The binder, a nanobody, covers a surface of bacterial ADP-ribosylation/crystallin J1 built from a helix and neighboring loops, where aromatic and aliphatic side chains mix with polar ones. All structures and binding outcomes here are computed, and none is measured.

Target: MIAPTRLYRPVGEAELALIEAAGWRAFPPRLAEQPIFYPVLNFEYAEQIARDWNSKHEDAGVGYVVEFDLTGDPTGRWPVQIAGGRTHQELWVPAEELDAFNELIDGKIRLSATYREGRMVGKAE

Starting nanobody: QVQLVESGGALVQPGGSLRLSCAASGFTVRYTTMRWYRQAPGKEREWVAGMRPNSGFTSYEDSVKGRFTISRDDARNTVYLQMNSLKPEDTAVYYCNVYLGKDYWGQGTQVTVSS

Backbone model:
């Protein structure tokens, strides 16, 4: 049995609704001008983005962190990229590979935390 | 066709300021992670600053924090690096970078900080 790799993604209300519409089993396709899907490896990194950007700069005033597990080790196909300091680790998944990425999701994408106007307002266990 | 063209490199005195530009074509800078790297003579290319898509969440290498600022003009599809309080150790060729399934680089622009 291969241990799952846990990943996170900061999302706004629109993307969360699409995840829910997909039964919490898949991330939505990228829009034509969005060439890369950016899941992140650390909750704290996803939290920074959801709390400090999504919850403050989107019309709904809310940001979310979702978490999910992948079967196996995805870093052979999508090497870890460091977008900033050492803890800002993410994968860069080309849009045309997102279907393959979604097939690796083990179980459901789960809502982990909710932020409004720069503050955490909910946290799942 | 993906293309990155850096400009704005110059000779400046220590303590001076300089703004680099990276004009991009073939993709939309707003929807990608844009990065600045630099390479000093005889050294490996090193990451300097990055900006995430959409949010514009920025990050910096420790030695440039508080002195350098990455920014983006979505209407011009251009990324900038504002460099203040320049030091001789900032002397390098500066490169703009994007990953779109593979890494793309500009040709670089030379910054020289010398008294």
């Amino acid at each position: 049995m291969i241990a799952p790799t846990r990943l996170y993604r900061p999302v706004g209300e629109a993307e969360l609704a699409l995840i829910e519409a997909a039964g919490w089993r898949a991330f939505p396709p990228r829009l034509a001008e969005q060439p890369i899907f950016y899941p992140v490896l650390n909750f704290e990194y996803a939290e920074q983005i959801a709390r400090d950007w999504n919850s403050k700069h989107e019309d709904a005033g809310v940001g979310y962190v979702v978490e999910f597990d992948l079967t196996g080790d995805p870093t052979g196909r999508w090497p870890v990229q460091i977008a900033g300091g050492r803890t800002h680790q993410e994968l860069w998944v080309p849009a045309e590979e997102l279907d393959a990425f979604n097939e690796l999701i083990d179980g459901k994408i789960r809502l982990s935390a909710t932020y409004r106007e720069g503050r955490m307002v909910g946290k799942a266990e | 066709q993906v293309q990155l063209v850096e400009s704005g490199g110059a000779l400046v005195q220590p303590g001076g300021s300089l703004r680099l530009s990276c004009a991009a074509s073939g993709f939309t800078v707003r929807y990608t992670t844009m990065r600045w790297y630099r390479q000093a003579p005889g050294k490996e290319r090193e990451w300097v600053a990055g900006m995430r898509p959409n949010s514009g969440f920025t990050s910096y290498e420790d030695s440039v924090k508080g002195r350098f600022t990455i920014s983006r003009d979505d209407a011009r599809n251009t990324v900038y690096l504002q460099m203040n309080s320049l030091k001789p150790e900032d002397t390098a060729v500066y490169y703009c970078n994007v990953y779109l399934g593979k890494d793309y680089w500009g040709q670089g622009t030379q910054v020289t900080v010398s008294s």

Numbering runs sequentially along each chain, without an antibody scheme. Edits always name binder residues. Each round modifies the template, the best design so far.

## Round 1

The edits are p.Thr32Ser in CDR1 and p.Phe57Gln in CDR2. Thr32 rests on target Pro35, and Phe57 on target Gln48 and His88. Placed in the template, the pair shifts predicted binding unfavorably. No reliable pose emerges. Both edits remove nonpolar surface, and either could be responsible.

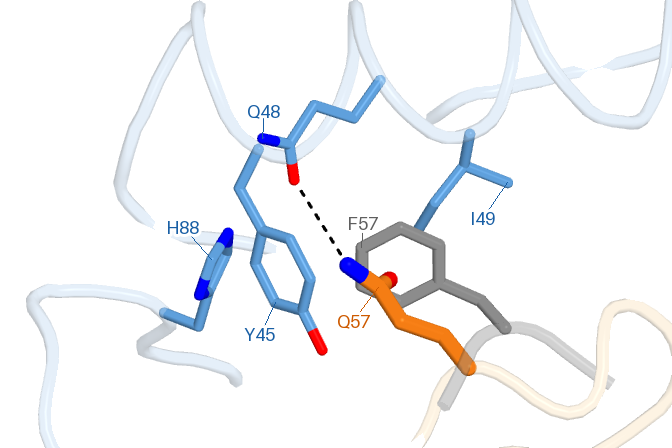
p.Phe57Gln beside target Tyr45, Gln48, Ile49 and His88, with the old side chain gray, the new one orange and target residues blue. Dashes in these pictures mark polar contacts in a single prediction; the description keeps to bonds found in a majority of the models.

## Round 2

CDR2 takes p.Gly50Asp, p.Ser55Thr and p.Ser59Ile. On the target, Gly50 grazes Ala83, Ser55 meets Trp53, and Ser59 hydrogen-bonds to the Ala83 backbone while touching Gly84. Predicted affinity is neither gained nor lost, so the template stays. Asp50 and Thr55 keep the old contacts, while Ile59 trades the hydrogen bond for packing against target Tyr45, Ala83 and His88, perhaps an even exchange.

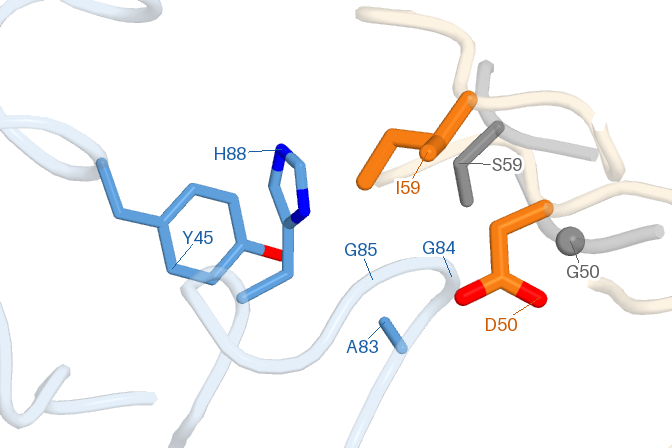
p.Ser59Ile and p.Gly50Asp near target Tyr45, Ala83, Gly84 and His88.

## Round 3

In CDR3, p.Tyr99Arg and p.Leu100Tyr replace residues lying against target Ile36 and Trp92, and against target Pro35, respectively. The variant is predicted to bind less avidly than the template. Its placement is uncertain. A charge may suit this nonpolar patch poorly, though the bulkier Tyr100 could also contribute.

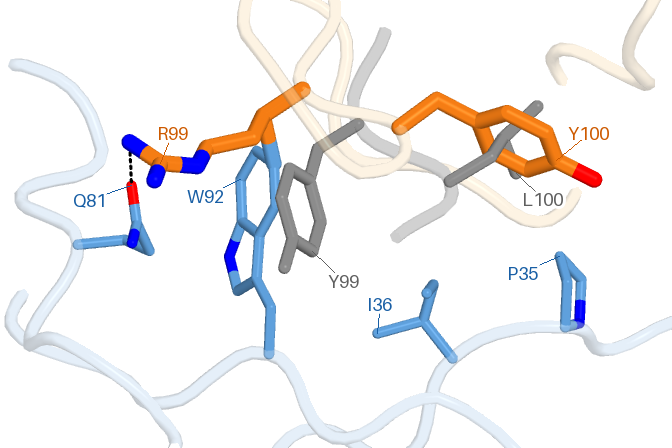
p.Tyr99Arg and p.Leu100Tyr with target Pro35, Ile36, Gln81 and Trp92.

## Round 4

The edit p.Arg52Gly removes a CDR2 side chain that hydrogen-bonds to target Tyr45, leans on Tyr45 and Ile49, and forms a salt bridge with target Glu90. Against the template, the computed outcome is negative for binding. The complex cannot be placed confidently, plausibly because glycine supplies neither the charge nor the packing and makes the loop more flexible.

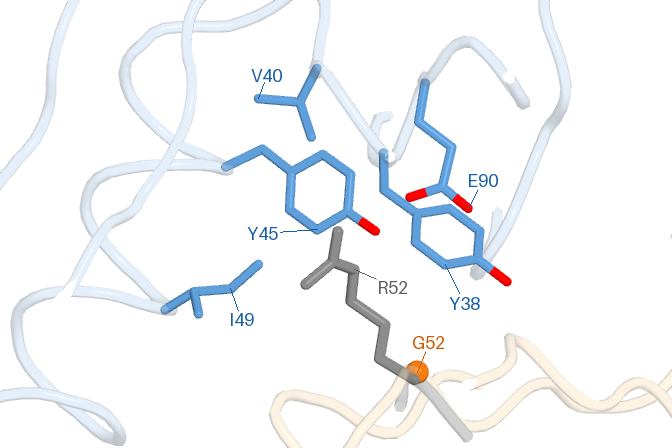
p.Arg52Gly among target Tyr38, Val40, Tyr45, Ile49 and Glu90.

## Round 5

Here p.Phe57Ile accompanies p.Leu100Lys, altering the contacts with target Gln48 and His88 and with target Pro35. The modelled hold on the target is looser than the template's. There is no dependable pose to inspect. Isoleucine branches near the backbone and lysine puts charge beside a proline ring, and either might fit badly.

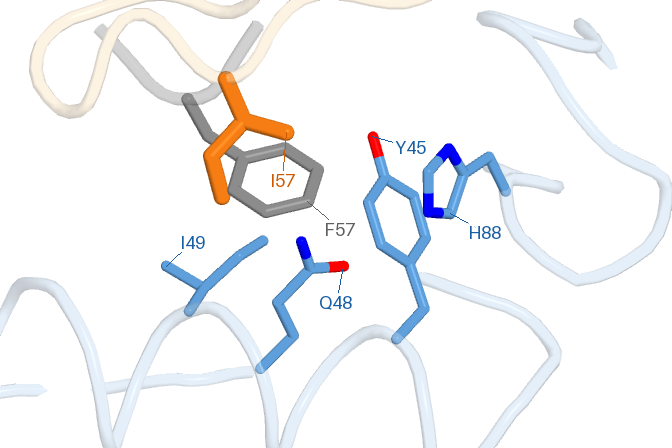
p.Phe57Ile near target Tyr45, Gln48, Ile49 and His88.

## Round 6

This round combines p.Thr32Ser, p.Ser55Asn and p.Phe57Asp. The old residues touch target Pro35, Trp53, and Gln48 with His88, respectively. Introduce all three and the prediction is a decline in binding. The pose is unresolved. Swapping a ring for a carboxylate may be costly, but p.Thr32Ser, shared with round 1, is also a suspect.

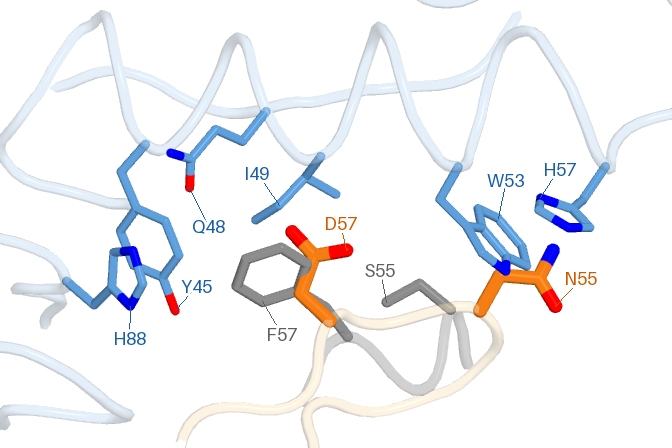
p.Phe57Asp and p.Ser55Asn, laid onto the earlier design's pose, near target Tyr45, Gln48, Ile49, Trp53 and His88.

## Round 7

The single edit p.Pro53Leu changes a CDR2 proline that sits against target Tyr38. In the template, it moves predicted binding in an unfavorable direction. No trustworthy pose results. Proline both restrains the backbone and packs well on aromatic rings, so leucine may disturb the loop as well as the contact.

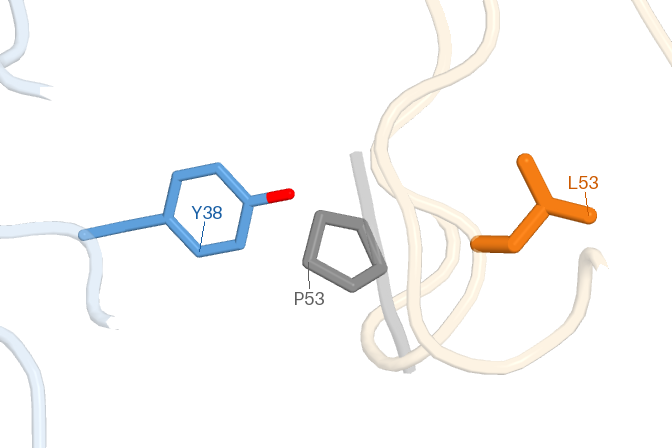
p.Pro53Leu beside target Tyr38.

## Round 8

The edit is p.Gly101Tyr, at a CDR3 position that only brushes target Ile36 and Pro94. As a result, predicted affinity is lost. The binder's position is uncertain, and such faint contacts explain little. The ring may lack room, or the turn may need glycine's backbone freedom.

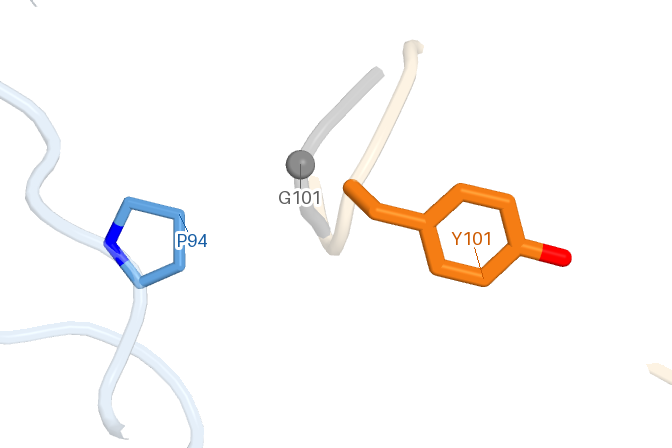
p.Gly101Tyr near target Pro94.

## Round 9

On its own, p.Tyr99Asp replaces the ring lying against target Ile36 and Trp92. This variant is expected to bind less avidly than the template. It yields no convincing pose. A short carboxylate probably cannot cover these hydrophobic residues and is costly to strip of water, consistent with the result for charged Arg99 in round 3.

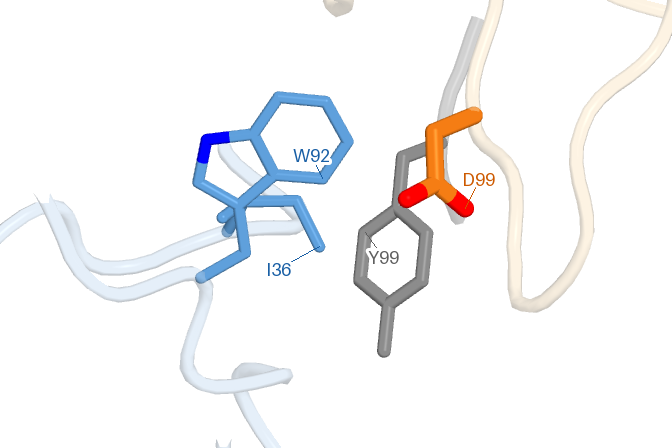
p.Tyr99Asp with target Ile36 and Trp92.

## Round 10

Now p.Tyr99Asp is paired with p.Thr32Ile, changing the contact with target Pro35 along with those to Ile36 and Trp92. The computed comparison with the template is negative for binding. Again the placement is unreliable. Asp99 alone already lowers predicted binding, so this says little about Ile32 except that it provides no rescue.

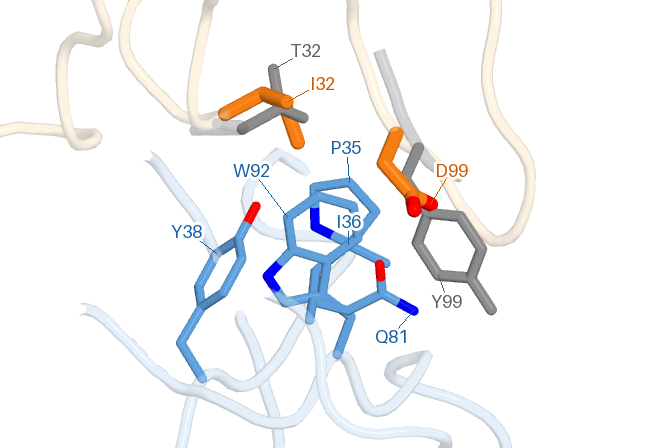
p.Tyr99Asp and p.Thr32Ile near target Pro35, Ile36, Tyr38, Gln81 and Trp92.

## Round 11

The edit p.Phe57Leu changes the ring touching target Gln48 and His88. It leaves the predicted hold tighter, and the variant becomes the template. Leu57 keeps Gln48 but no longer packs against His88, so the contacts alone do not explain the gain. Leucine's shape may suit the helix face, whereas the designs with Gln57, Ile57 or Asp57 carry other edits that cloud comparison.

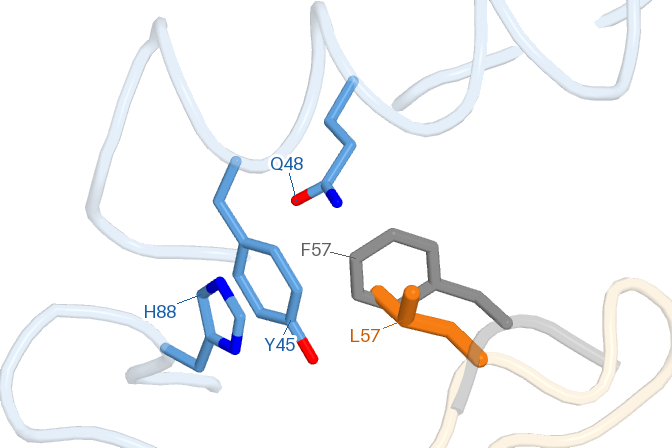
p.Phe57Leu beside target Tyr45, Gln48 and His88.

## Round 12

The edits are p.Tyr31Phe, p.Thr32Val and p.Asp103Asn. Tyr31 lies along target Glu33 and Gln34, Thr32 meets target Pro35, and Asp103 in CDR3 has no steady partner. Introducing them brings a predicted improvement in binding, and all three carry forward.

Phe31 and Val32 keep the same partners, Asn103 skims target Trp92, and binder Thr33 loses its contact with Trp92. Valine's methyl in place of a hydroxyl may suit the proline, or removing a charge may help, but no edit is isolated.

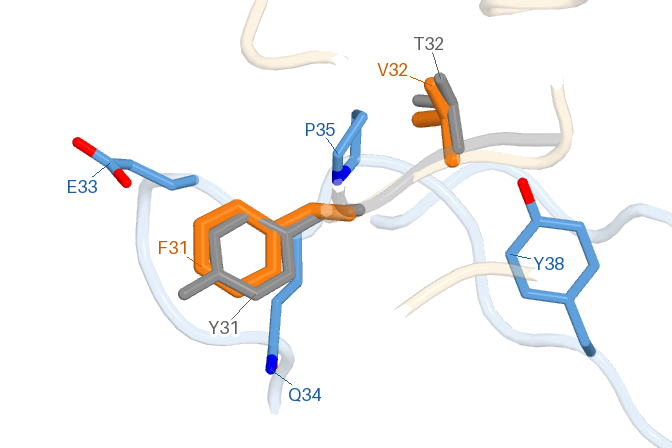
p.Tyr31Phe and p.Thr32Val with target Glu33, Gln34, Pro35 and Tyr38.

## Round 13

In CDR1, p.Thr33Met replaces a residue that packs against target Tyr38 and hydrogen-bonds to it through the backbone. The edit leaves predicted binding about where it was, and is not kept. Met33 retains those contacts and reaches target Trp92. Binder Trp47 picks up target Ala83, while binder Leu57 loses target Ile49, so gains and losses may cancel.

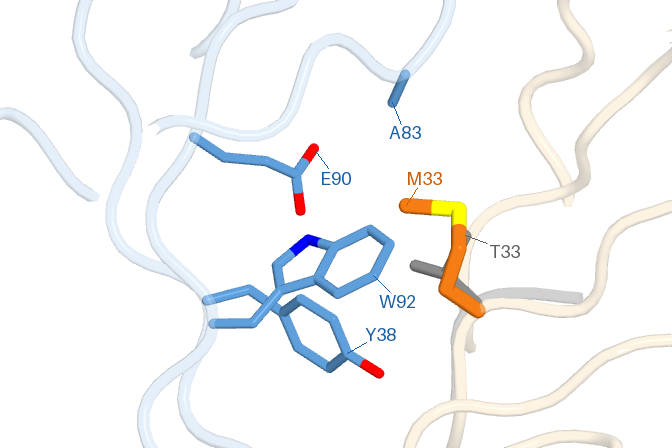
p.Thr33Met among target Tyr38, Ala83, Glu90 and Trp92.

## Round 14

The pair p.Ser55Met and p.Leu100Phe enlarges the residues touching target Trp53 and Pro35, respectively. Much predicted affinity is lost as a result. No credible pose is found. Crowding at either site is possible, and the small Thr55 of round 2 appears tolerated where this longer chain may not be.

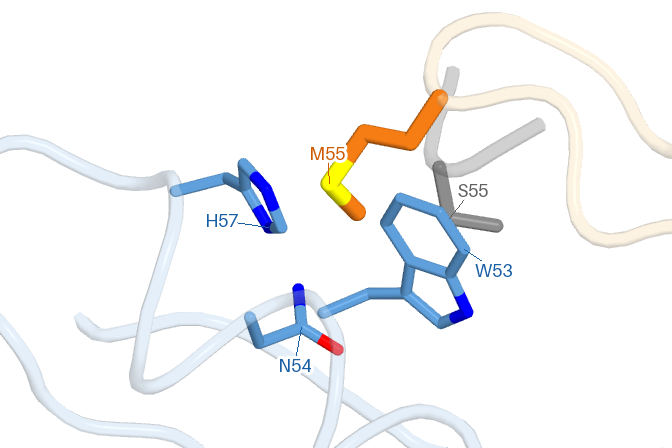
p.Ser55Met near target Trp53, Asn54 and His57.

## Round 15

This round makes p.Arg30Gln, p.Leu57Met and p.Tyr99Arg. On the target, Arg30 grazes Trp53, Leu57 now lies against Tyr45, Gln48 and Ile49, and Tyr99 covers Ile36 and Trp92. The variant is predicted to bind far less avidly than the template. Its pose is undetermined. Charge at position 99 is again a plausible cause, although the other edits may share the blame.

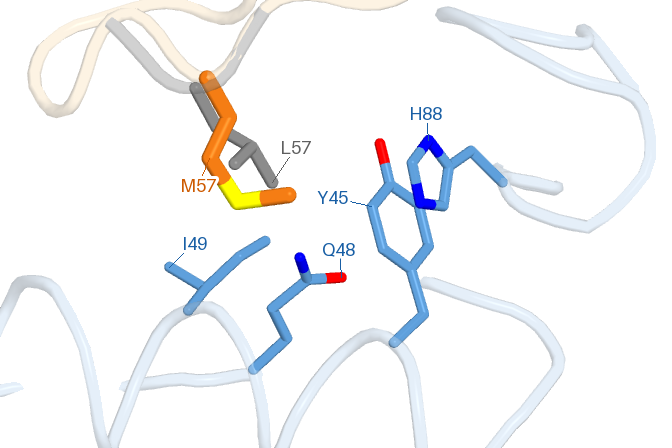
p.Leu57Met beside target Tyr45, Gln48, Ile49 and His88.

## Round 16

The edits p.Phe31Tyr and p.Thr33Phe restore the original residue beside target Glu33 and Gln34 and replace the threonine at target Tyr38. The computed outcome is strongly positive for binding, and this becomes the template.

Tyr31 keeps the same partners. Phe33 preserves the backbone hydrogen bond and packs against target Tyr38, Ala83, Glu90 and Trp92. Binder Arg35 gains a hydrogen bond to the target's Ile82 backbone, and framework Trp47 now touches Ile82. A rigid ring may fill this space better than flexible methionine, though the contribution of Tyr31 cannot be separated.

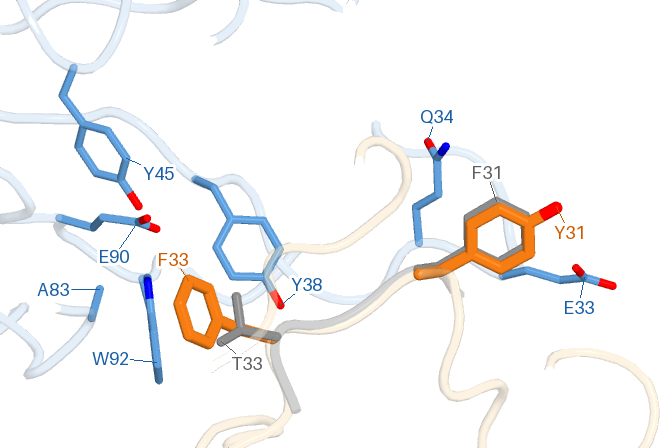
p.Thr33Phe and p.Phe31Tyr with target Glu33, Gln34, Tyr38, Ala83, Glu90 and Trp92.

## The resulting design

The round 16 design is the best overall, with a confidently modelled interface and much better predicted binding than the start. It carries p.Thr32Val, p.Thr33Phe, p.Phe57Leu and p.Asp103Asn.

Final nanobody: QVQLVESGGALVQPGGSLRLSCAASGFTVRYVFMRWYRQAPGKEREWVAGMRPNSGLTSYEDSVKGRFTISRDDARNTVYLQMNSLKPEDTAVYYCNVYLGKNYWGQGTQVTVSS

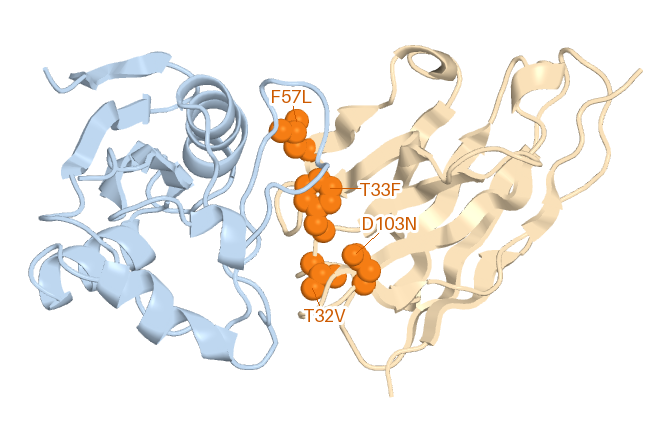
The whole final complex, with the target pale blue, the binder pale orange and side chains that differ from the start as orange spheres.

## What the target wants

On the target's loops, the predictions favor nonpolar cover: binder Phe33 against Tyr38 and Trp92, Pro53 against Tyr38, Tyr99 over Ile36 and Trp92, and Val32 and Leu100 on Pro35. Along the helix, they favor leucine at binder position 57, a small residue at 55, and Arg52, which packs on target Tyr45 and Ile49 while pairing with Glu90. Binder Arg35 and Ser59 add hydrogen bonds to the target backbone, though Ser59 appears replaceable.

The predictions argue against removing Arg52, exchanging Pro53 for leucine, putting a large ring at Gly101, or placing charge at 99. Less certainly, because those edits come only in combinations, they disfavor serine at 32, polar residues at 57, a long chain at 55, and aromatic or charged replacements for Leu100.